Mutations in a nanobody designed against a bacterial transcriptional regulator

The target was a bacterial transcriptional regulator, or possibly one domain of it: MADKKIVDEIHKIANRRGNGQLRREIWADQYGVVTRYNLAYINHRLSQGDNGRVIGYDNAHGFHHRHYLGGIEAVDFISFEQIEDCFQKDWTSLRRN

The starting nanobody, numbered sequentially along its chain, was: EVKLVESGGGLVQPGGSLRLSCAASGFTFSSWDMGWYRQTPGKQRDLVADIDSFGGTNYGDSVKGRFTISRDNTKNTVYLQMNSLKPEDTAVYYCARLTFFFSEDYQYWGQGTQVTVSS

Predicted starting complex, target first:
Amino acid sequence: MADKKIVDEIHKIANRRGNGQLRREIWADQYGVVTRYNLAYINHRLSQGDNGRVIGYDNAHGFHHRHYLGGIEAVDFISFEQIEDCFQKDWTSLRRN
Amino acid sequence: EVKLVESGGGLVQPGGSLRLSCAASGFTFSSWDMGWYRQTPGKQRDLVADIDSFGGTNYGDSVKGRFTISRDNTKNTVYLQMNSLKPEDTAVYYCARLTFFFSEDYQYWGQGTQVTVSS
């Protein structure tokens, strides 16, 4: 039952790539299976609320959910790879605008 | 499942050319930055080139002007055109789906393709 936080990284996004920053936190069990995650795109220029979180995916509070432009919705979990792909699609779609 | 498969490596004489390909599947290819790295035995993988989702490119100093990275989002494929090859370009070349993270646990690489430049 004891999982470990194996990733806690912040990466600043260059102006030409849309500004803001990405946060990635991942916990895994002894077999490397992801048990908890928090992926966030923070851009205070695009969001005043939620500590600047524009896009997020996490499974806190016992379910998988998506933060999108201030809204929150439950999402079906297939795999962490799919969550990462959804997160990538969401935040990169905003940098084109 | 993220999958990256490199091809196009081989033996070539100095001054020759090769084109590497990387077929990608299991993710939304057009949304991700992609790259090529290379590695010689006993050394860390070195950046060769990367290409962002908008087509912007970046190259390692030793290959600028000789190598060209490109992508075809309709074929989920990234390419590396290598011209004016030198013996020091001999390495295993790896395709990578790029992440802004430094943790290797969720870095995705292909199996590699050998490039050997020798007379």

All structures and binding effects described here were predicted by computation rather than measured.

The first variant, W32→N + S53→W, was predicted to weaken binding greatly. In the starting design, W32 in CDR1 lay against D85 and Q88 on a target helix and hydrogen-bonded to D85, while S53 in CDR2 hydrogen-bonded to target R95. The mutant could not be placed reliably on the target. Losing the broad indole surface at 32 or crowding a large ring into 53 could each have been responsible. The starting design remained the incumbent, the best so far and the parent of the next variant.

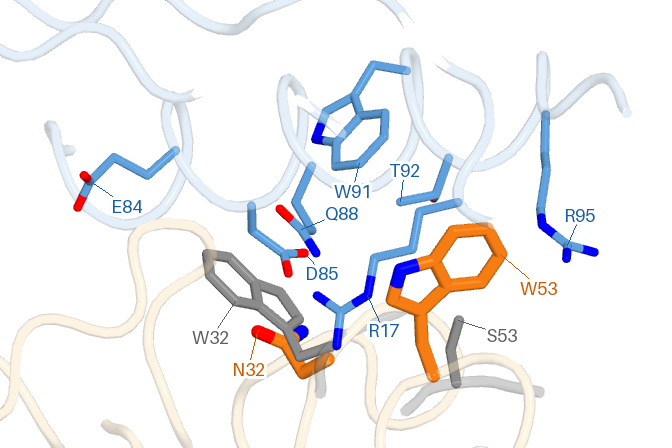
W32→N and S53→W are shown near target R17, D85, Q88 and R95, with old side chains gray, new ones orange and target residues blue. Throughout, dashed lines are the polar contacts of just the one model drawn; a bond that most other predictions lack is treated as absent in the text.

S31→G + S53→T + Y108→F was computed to be strongly unfavorable and was dropped. Binder S31 in CDR1 had rested on target Q88 and K89, with a backbone hydrogen bond to Q88, and Y108 in CDR3 had hydrogen-bonded to target E81. Glycine may have loosened CDR1, or threonine may have disturbed the bond to target R95, but with three changes and no trustworthy model of the complex, the cause stayed open.

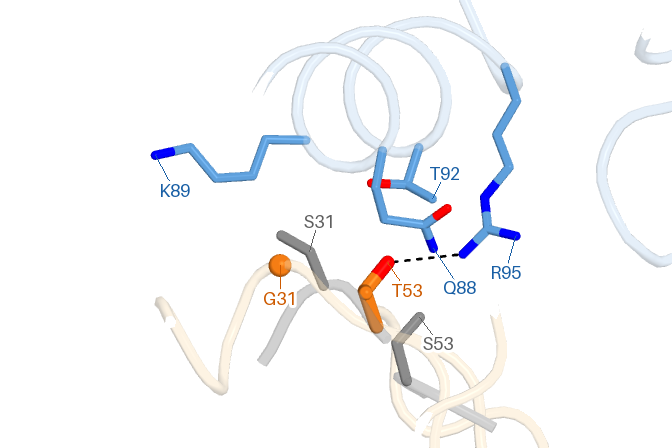
S31→G and S53→T are shown with target Q88, K89, T92 and R95.

Y108→H, at the end of CDR3, was predicted to strengthen binding and gave a new incumbent. The tyrosine had both leaned on and hydrogen-bonded to target E81, whereas the smaller histidine only grazed it. The contacts did not explain the gain, though they suggested that this hydrogen bond was dispensable.

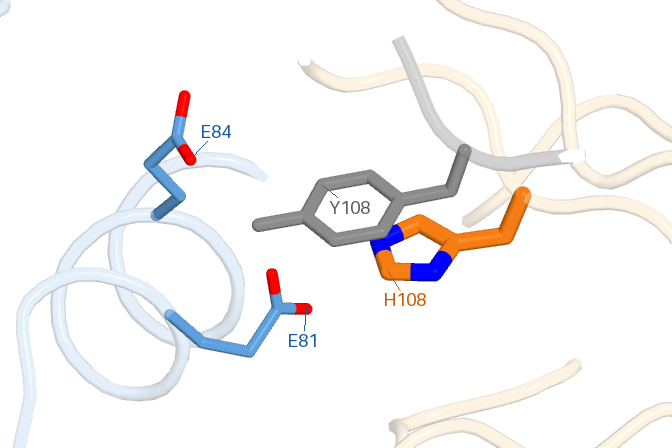
Y108→H is shown beside target E81 and E84.

With S103→A in CDR3, the nanobody was expected to be a weaker binder, and the incumbent stood. The serine had held E9, on a target strand, through both backbone and side-chain hydrogen bonds. Alanine kept no lasting contact, and the backbone bond from binder F102 to E9 went too, as did the packing of binder V2 on target E81 and binder Y106 on target I26. In this background, the hydroxyl may have helped keep the loop aligned with the strand.

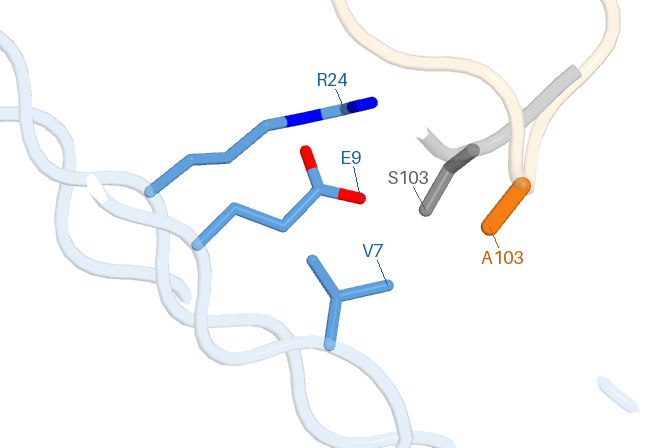
S103→A is shown with target V7, E9 and R24.

The CDR3 pair T99→Y + F101→Y was predicted to be damaging and was not kept. Where threonine had only brushed target R24, Y99 hydrogen-bonded to it and lay against both it and target E84. However, F101 had been seated among target E9, H11, L22 and R24, and Y101 held none of them. Binder F102 and S103 also lost their backbone bonds to target E9, although S103 found R24. The new contacts apparently did not make up for a displaced loop, and either tyrosine could have displaced it.

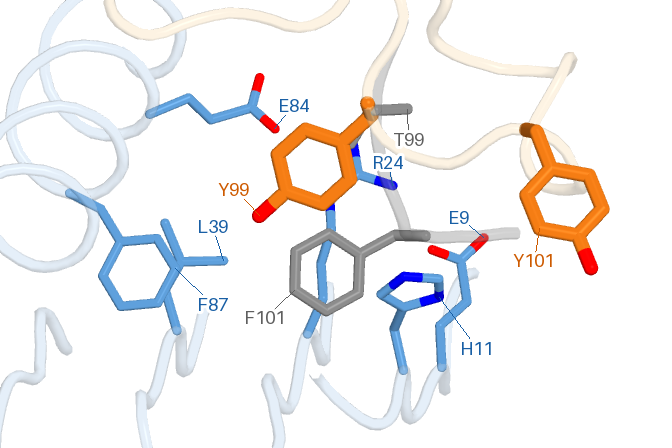
T99→Y and F101→Y are shown near target E9, H11, R24 and E84, with the old binder laid onto the new pose.

S103→R was computed to be unfavorable, so serine stayed. An arginine near target E9 might look like a ready salt bridge, but it settled on no target residue, and the backbone bonds from binder positions 102 and 103 to E9 disappeared. As with alanine, the likely cost was the loop's grip on the strand.

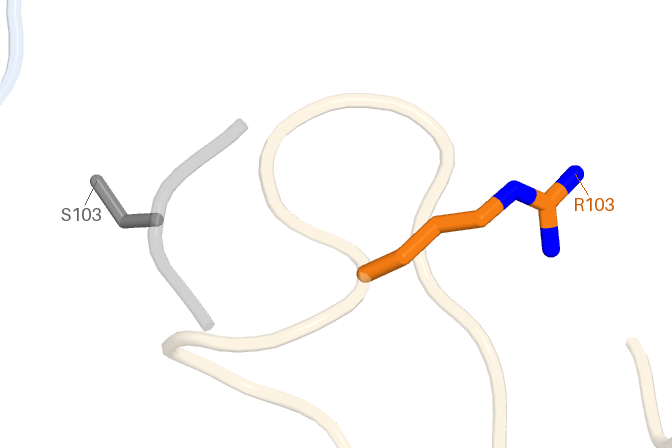
S103→R is shown with the old binder laid onto the new pose and no target residue close enough to draw.

S53→D + Y106→S was predicted to be advantageous, and this variant became the incumbent. In its parent, S53 had hydrogen-bonded to target R17. The aspartate formed salt bridges with target R17, R95 and R96, and neighboring binder F54 came to rest on R96. Meanwhile, in CDR3, Y106 had covered target R24, I26, F80 and E84, whereas serine scarcely reached R24. A carboxylate among several arginines was the more obvious source of the gain, but neither mutation was tried alone.

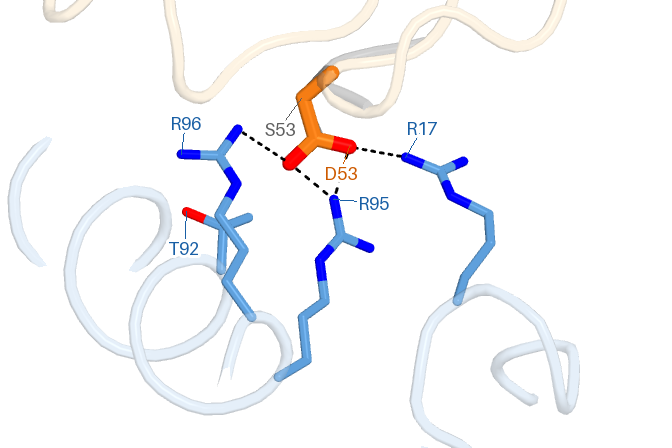
S53→D is shown among target R17, T92, R95 and R96.

S31→V was predicted to be tolerated, with no clear change in binding, and was not adopted. Valine preserved the backbone bond and packing with target Q88, and exchanged a hydrogen bond to target T92 for packing against K89 and T92 on the same helix. The trade of a polar contact for nonpolar surface seemed roughly even.

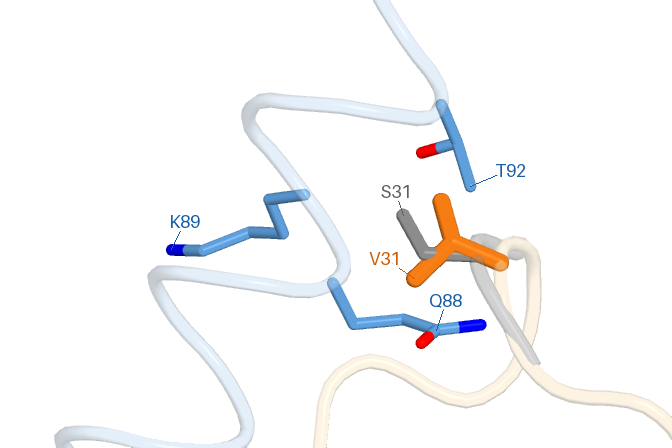
S31→V is shown against target Q88, K89 and T92.

The combination S31→V + T99→S + S103→A was computed to be favorable, and all three mutations passed into the new incumbent. V31 lay on target Q88 and K89 and kept its backbone bond, while position 99 made no persistent contact before or after. A103 now retained the backbone bond to target E9 and set its methyl group against target V7, a suitable nonpolar partner. Binder S30 lost a backbone bond to target R96. Valine alone had been neutral and alanine alone unfavorable in an earlier incumbent, so context appeared to matter. The smaller residues at 99 or 106 may have let the loop settle differently, but no variant isolated that effect.

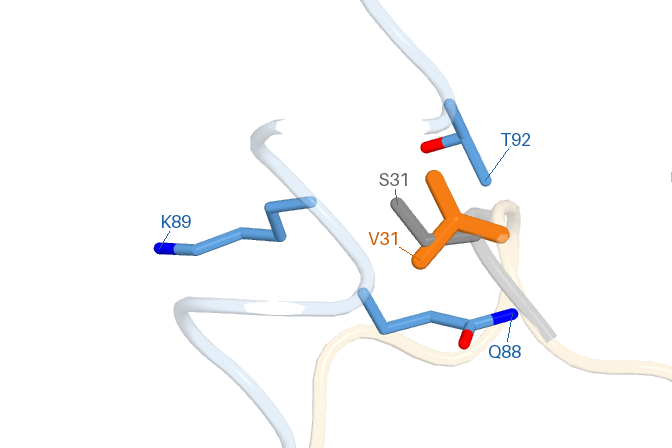
S31→V is shown with target Q88, K89 and T92 alongside.

W32→H + A103→Y was expected to give a much weaker binder and was discarded. W32 had hydrogen-bonded to target D85 and lain against Q88, and A103 had fitted beside target V7. No dependable binding arrangement emerged for the mutant. Histidine may have been too small to replace the indole, or tyrosine too large for the space by the strand. Both readings agreed with earlier variants at these positions.

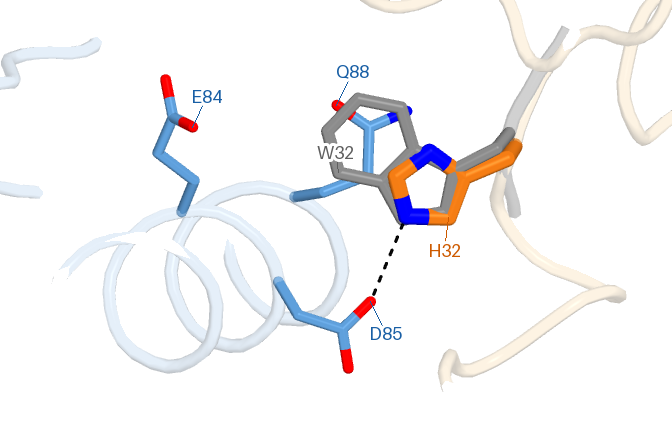
W32→H is shown near target E84, D85 and Q88.

M34→T + N58→D was computed to be neutral, leaving the incumbent in place. These positions, in CDR1 and CDR2 respectively, did not consistently touch the target with either the old or the new side chains. Extra negative charge evidently offered little without a basic partner in reach.

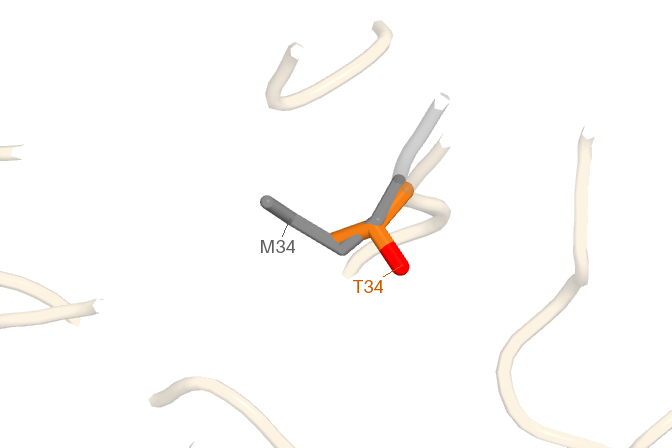
M34→T is shown with no target residue near enough to draw.

F27→E + F101→N was predicted to be severely damaging and was rejected. F27 in CDR1 had only skimmed target D85, whereas F101 had nestled against target E9, L22, R23 and R24. The mutant's placement was too uncertain to read contacts from. Asparagine probably could not replace the ring's packing on the strands, though a glutamate near acidic D85, or a disturbed CDR1 fold, could also have contributed.

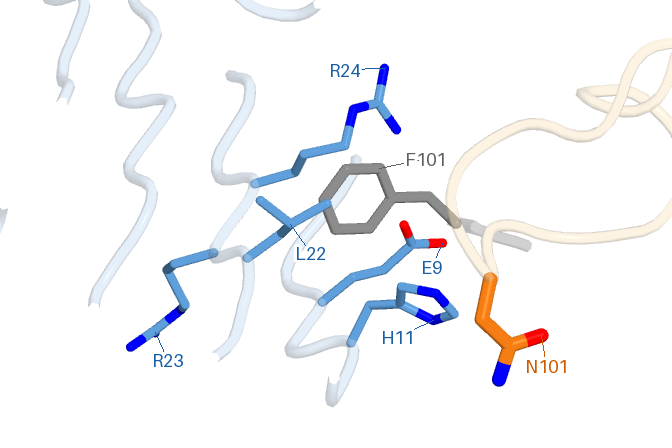
F101→N is shown with target E9, H11, L22, R23 and R24.

For F54→D + D105→N, predicted binding was essentially unchanged, and the incumbent was retained. In CDR2, position 54 gave up packing on target R95 for a salt bridge to R96. In CDR3, position 105 lost its salt bridge to target R24, which instead hydrogen-bonded to binder S106. One charge pair had replaced another, although this did not show whether either mattered.

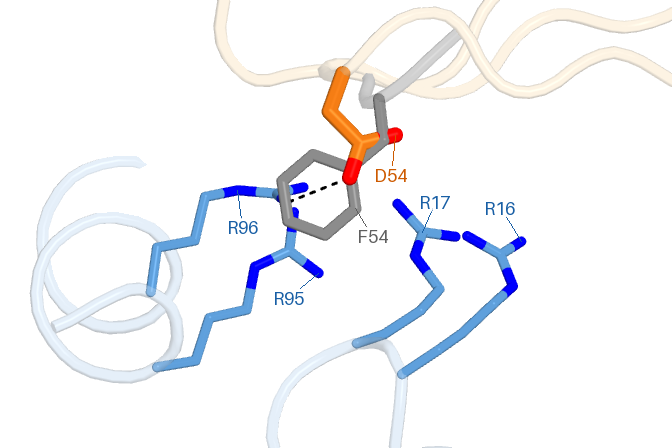
F54→D is shown near target R16, R17, R95 and R96.

M34→T + F54→D + D105→N was likewise predicted to be tolerated without benefit, and was set aside. T34 remained away from the interface, D54 made only glancing contact with target R16, and N105 kept a hydrogen bond to target R24 in place of the salt bridge. The shift in D54's partner suggested that it had no single fixed seat among the arginines.

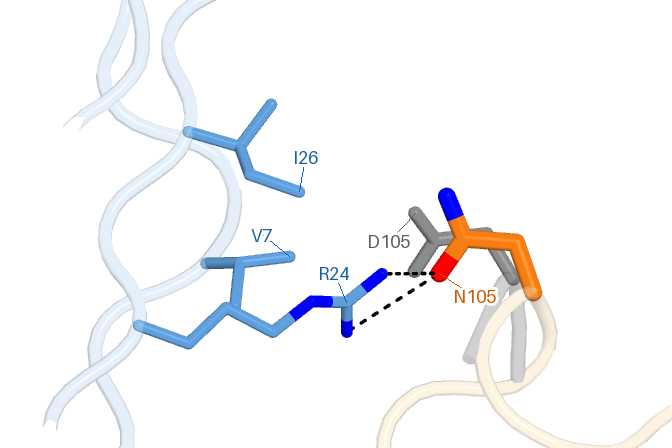
D105→N is shown with target V7, R24 and I26.

On its own, D105→N was computed to be neither favorable nor unfavorable, so the aspartate stayed. The salt bridge to target R24 vanished, and binder S106 again supplied a hydrogen bond to that arginine. Neutral polar contact seemed sufficient there, which implied that F54→D had also added little in the two preceding variants.

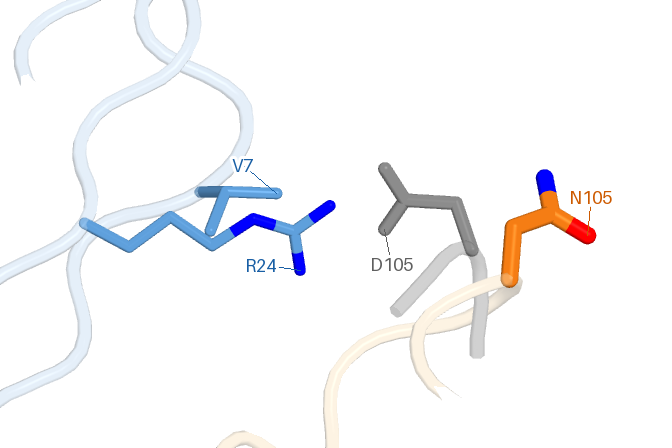
D105→N is shown beside target V7 and R24.

F100→I in CDR3 was predicted to leave binding about the same and did not replace the incumbent. The phenylalanine had touched target H11, I13, R17, L22 and W91, while isoleucine reached only H11. The contacts did not explain why so much packing could be lost at so little cost.

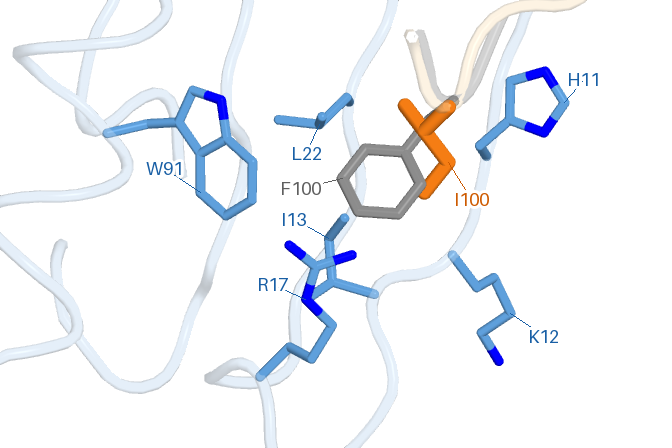
F100→I is shown among target H11, I13, R17, L22 and W91.

F54→D + L98→K was predicted to strengthen binding, and both mutations were kept. D54 exchanged the ring's contact with target R95 for a salt bridge to target R16, extending the acidic stretch of CDR2. Position 98, at the base of CDR3, had no stable target contact as leucine or lysine. Since the other variants carrying D54 had been neutral, the salt bridge could not simply take the credit. Lysine may have acted indirectly through the loop's shape or charge, but it was never tested alone.

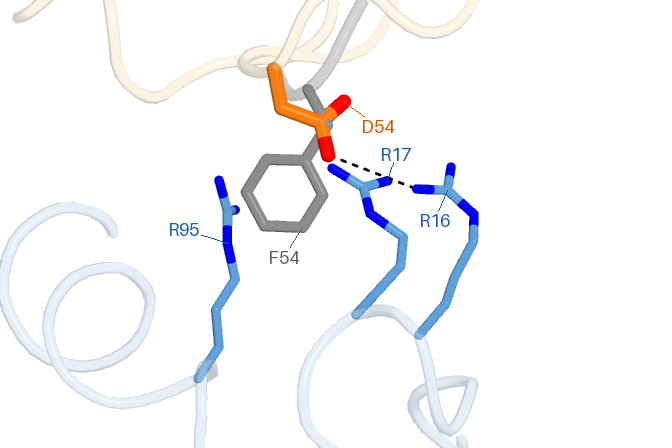
F54→D is shown with target R16, R17 and R95.

That variant was the best overall. It carried S31→V + S53→D + F54→D + L98→K + T99→S + S103→A + Y106→S + Y108→H, had a confidently modelled interface, and was expected to be a far stronger binder than the starting nanobody.

Its sequence was: EVKLVESGGGLVQPGGSLRLSCAASGFTFSVWDMGWYRQTPGKQRDLVADIDDDGGTNYGDSVKGRFTISRDNTKNTVYLQMNSLKPEDTAVYYCARKSFFFAEDSQHWGQGTQVTVSS

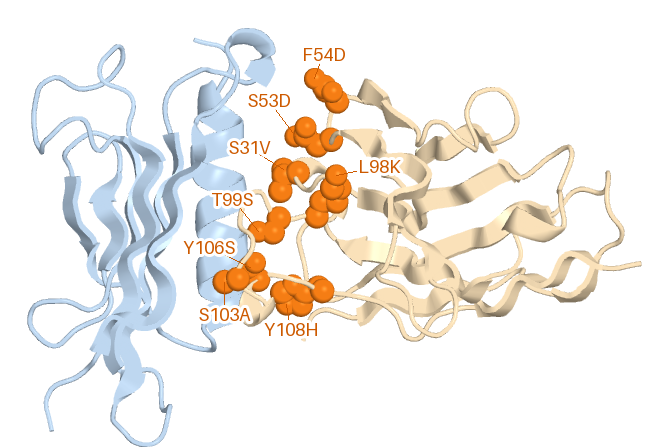
The whole final complex is shown with the target pale blue, the binder pale orange and the side chains that differ from the start as orange spheres.

Taken together, the predictions favored an acidic CDR2 facing the target's arginines. Binder D52, D53 and D54, helped by D33 in CDR1, formed salt bridges across target R16, R17 and R95. Along the target helix bearing D85, Q88 and K89, they favored keeping the binder's hydrogen-bonding T28 and large W32, with a compact residue such as valine or serine at 31. The backbone of framework V2 held target E81.

On the target's strands, the predictions favored phenylalanine at binder position 101, against target L22 and R24, and a small residue at 103 that let the backbones of 102 and 103 bond to target E9. Binder position 100 accepted either hydrophobic residue tried, 105 accepted aspartate or asparagine, and the tyrosines at 106 and 108 were not required. The changes to avoid were those that pulled CDR3 off target E9, put a bulky residue at binder 53 or 103, or replaced binder W32 or F101, bearing in mind that most of these warnings came from variants with more than one mutation.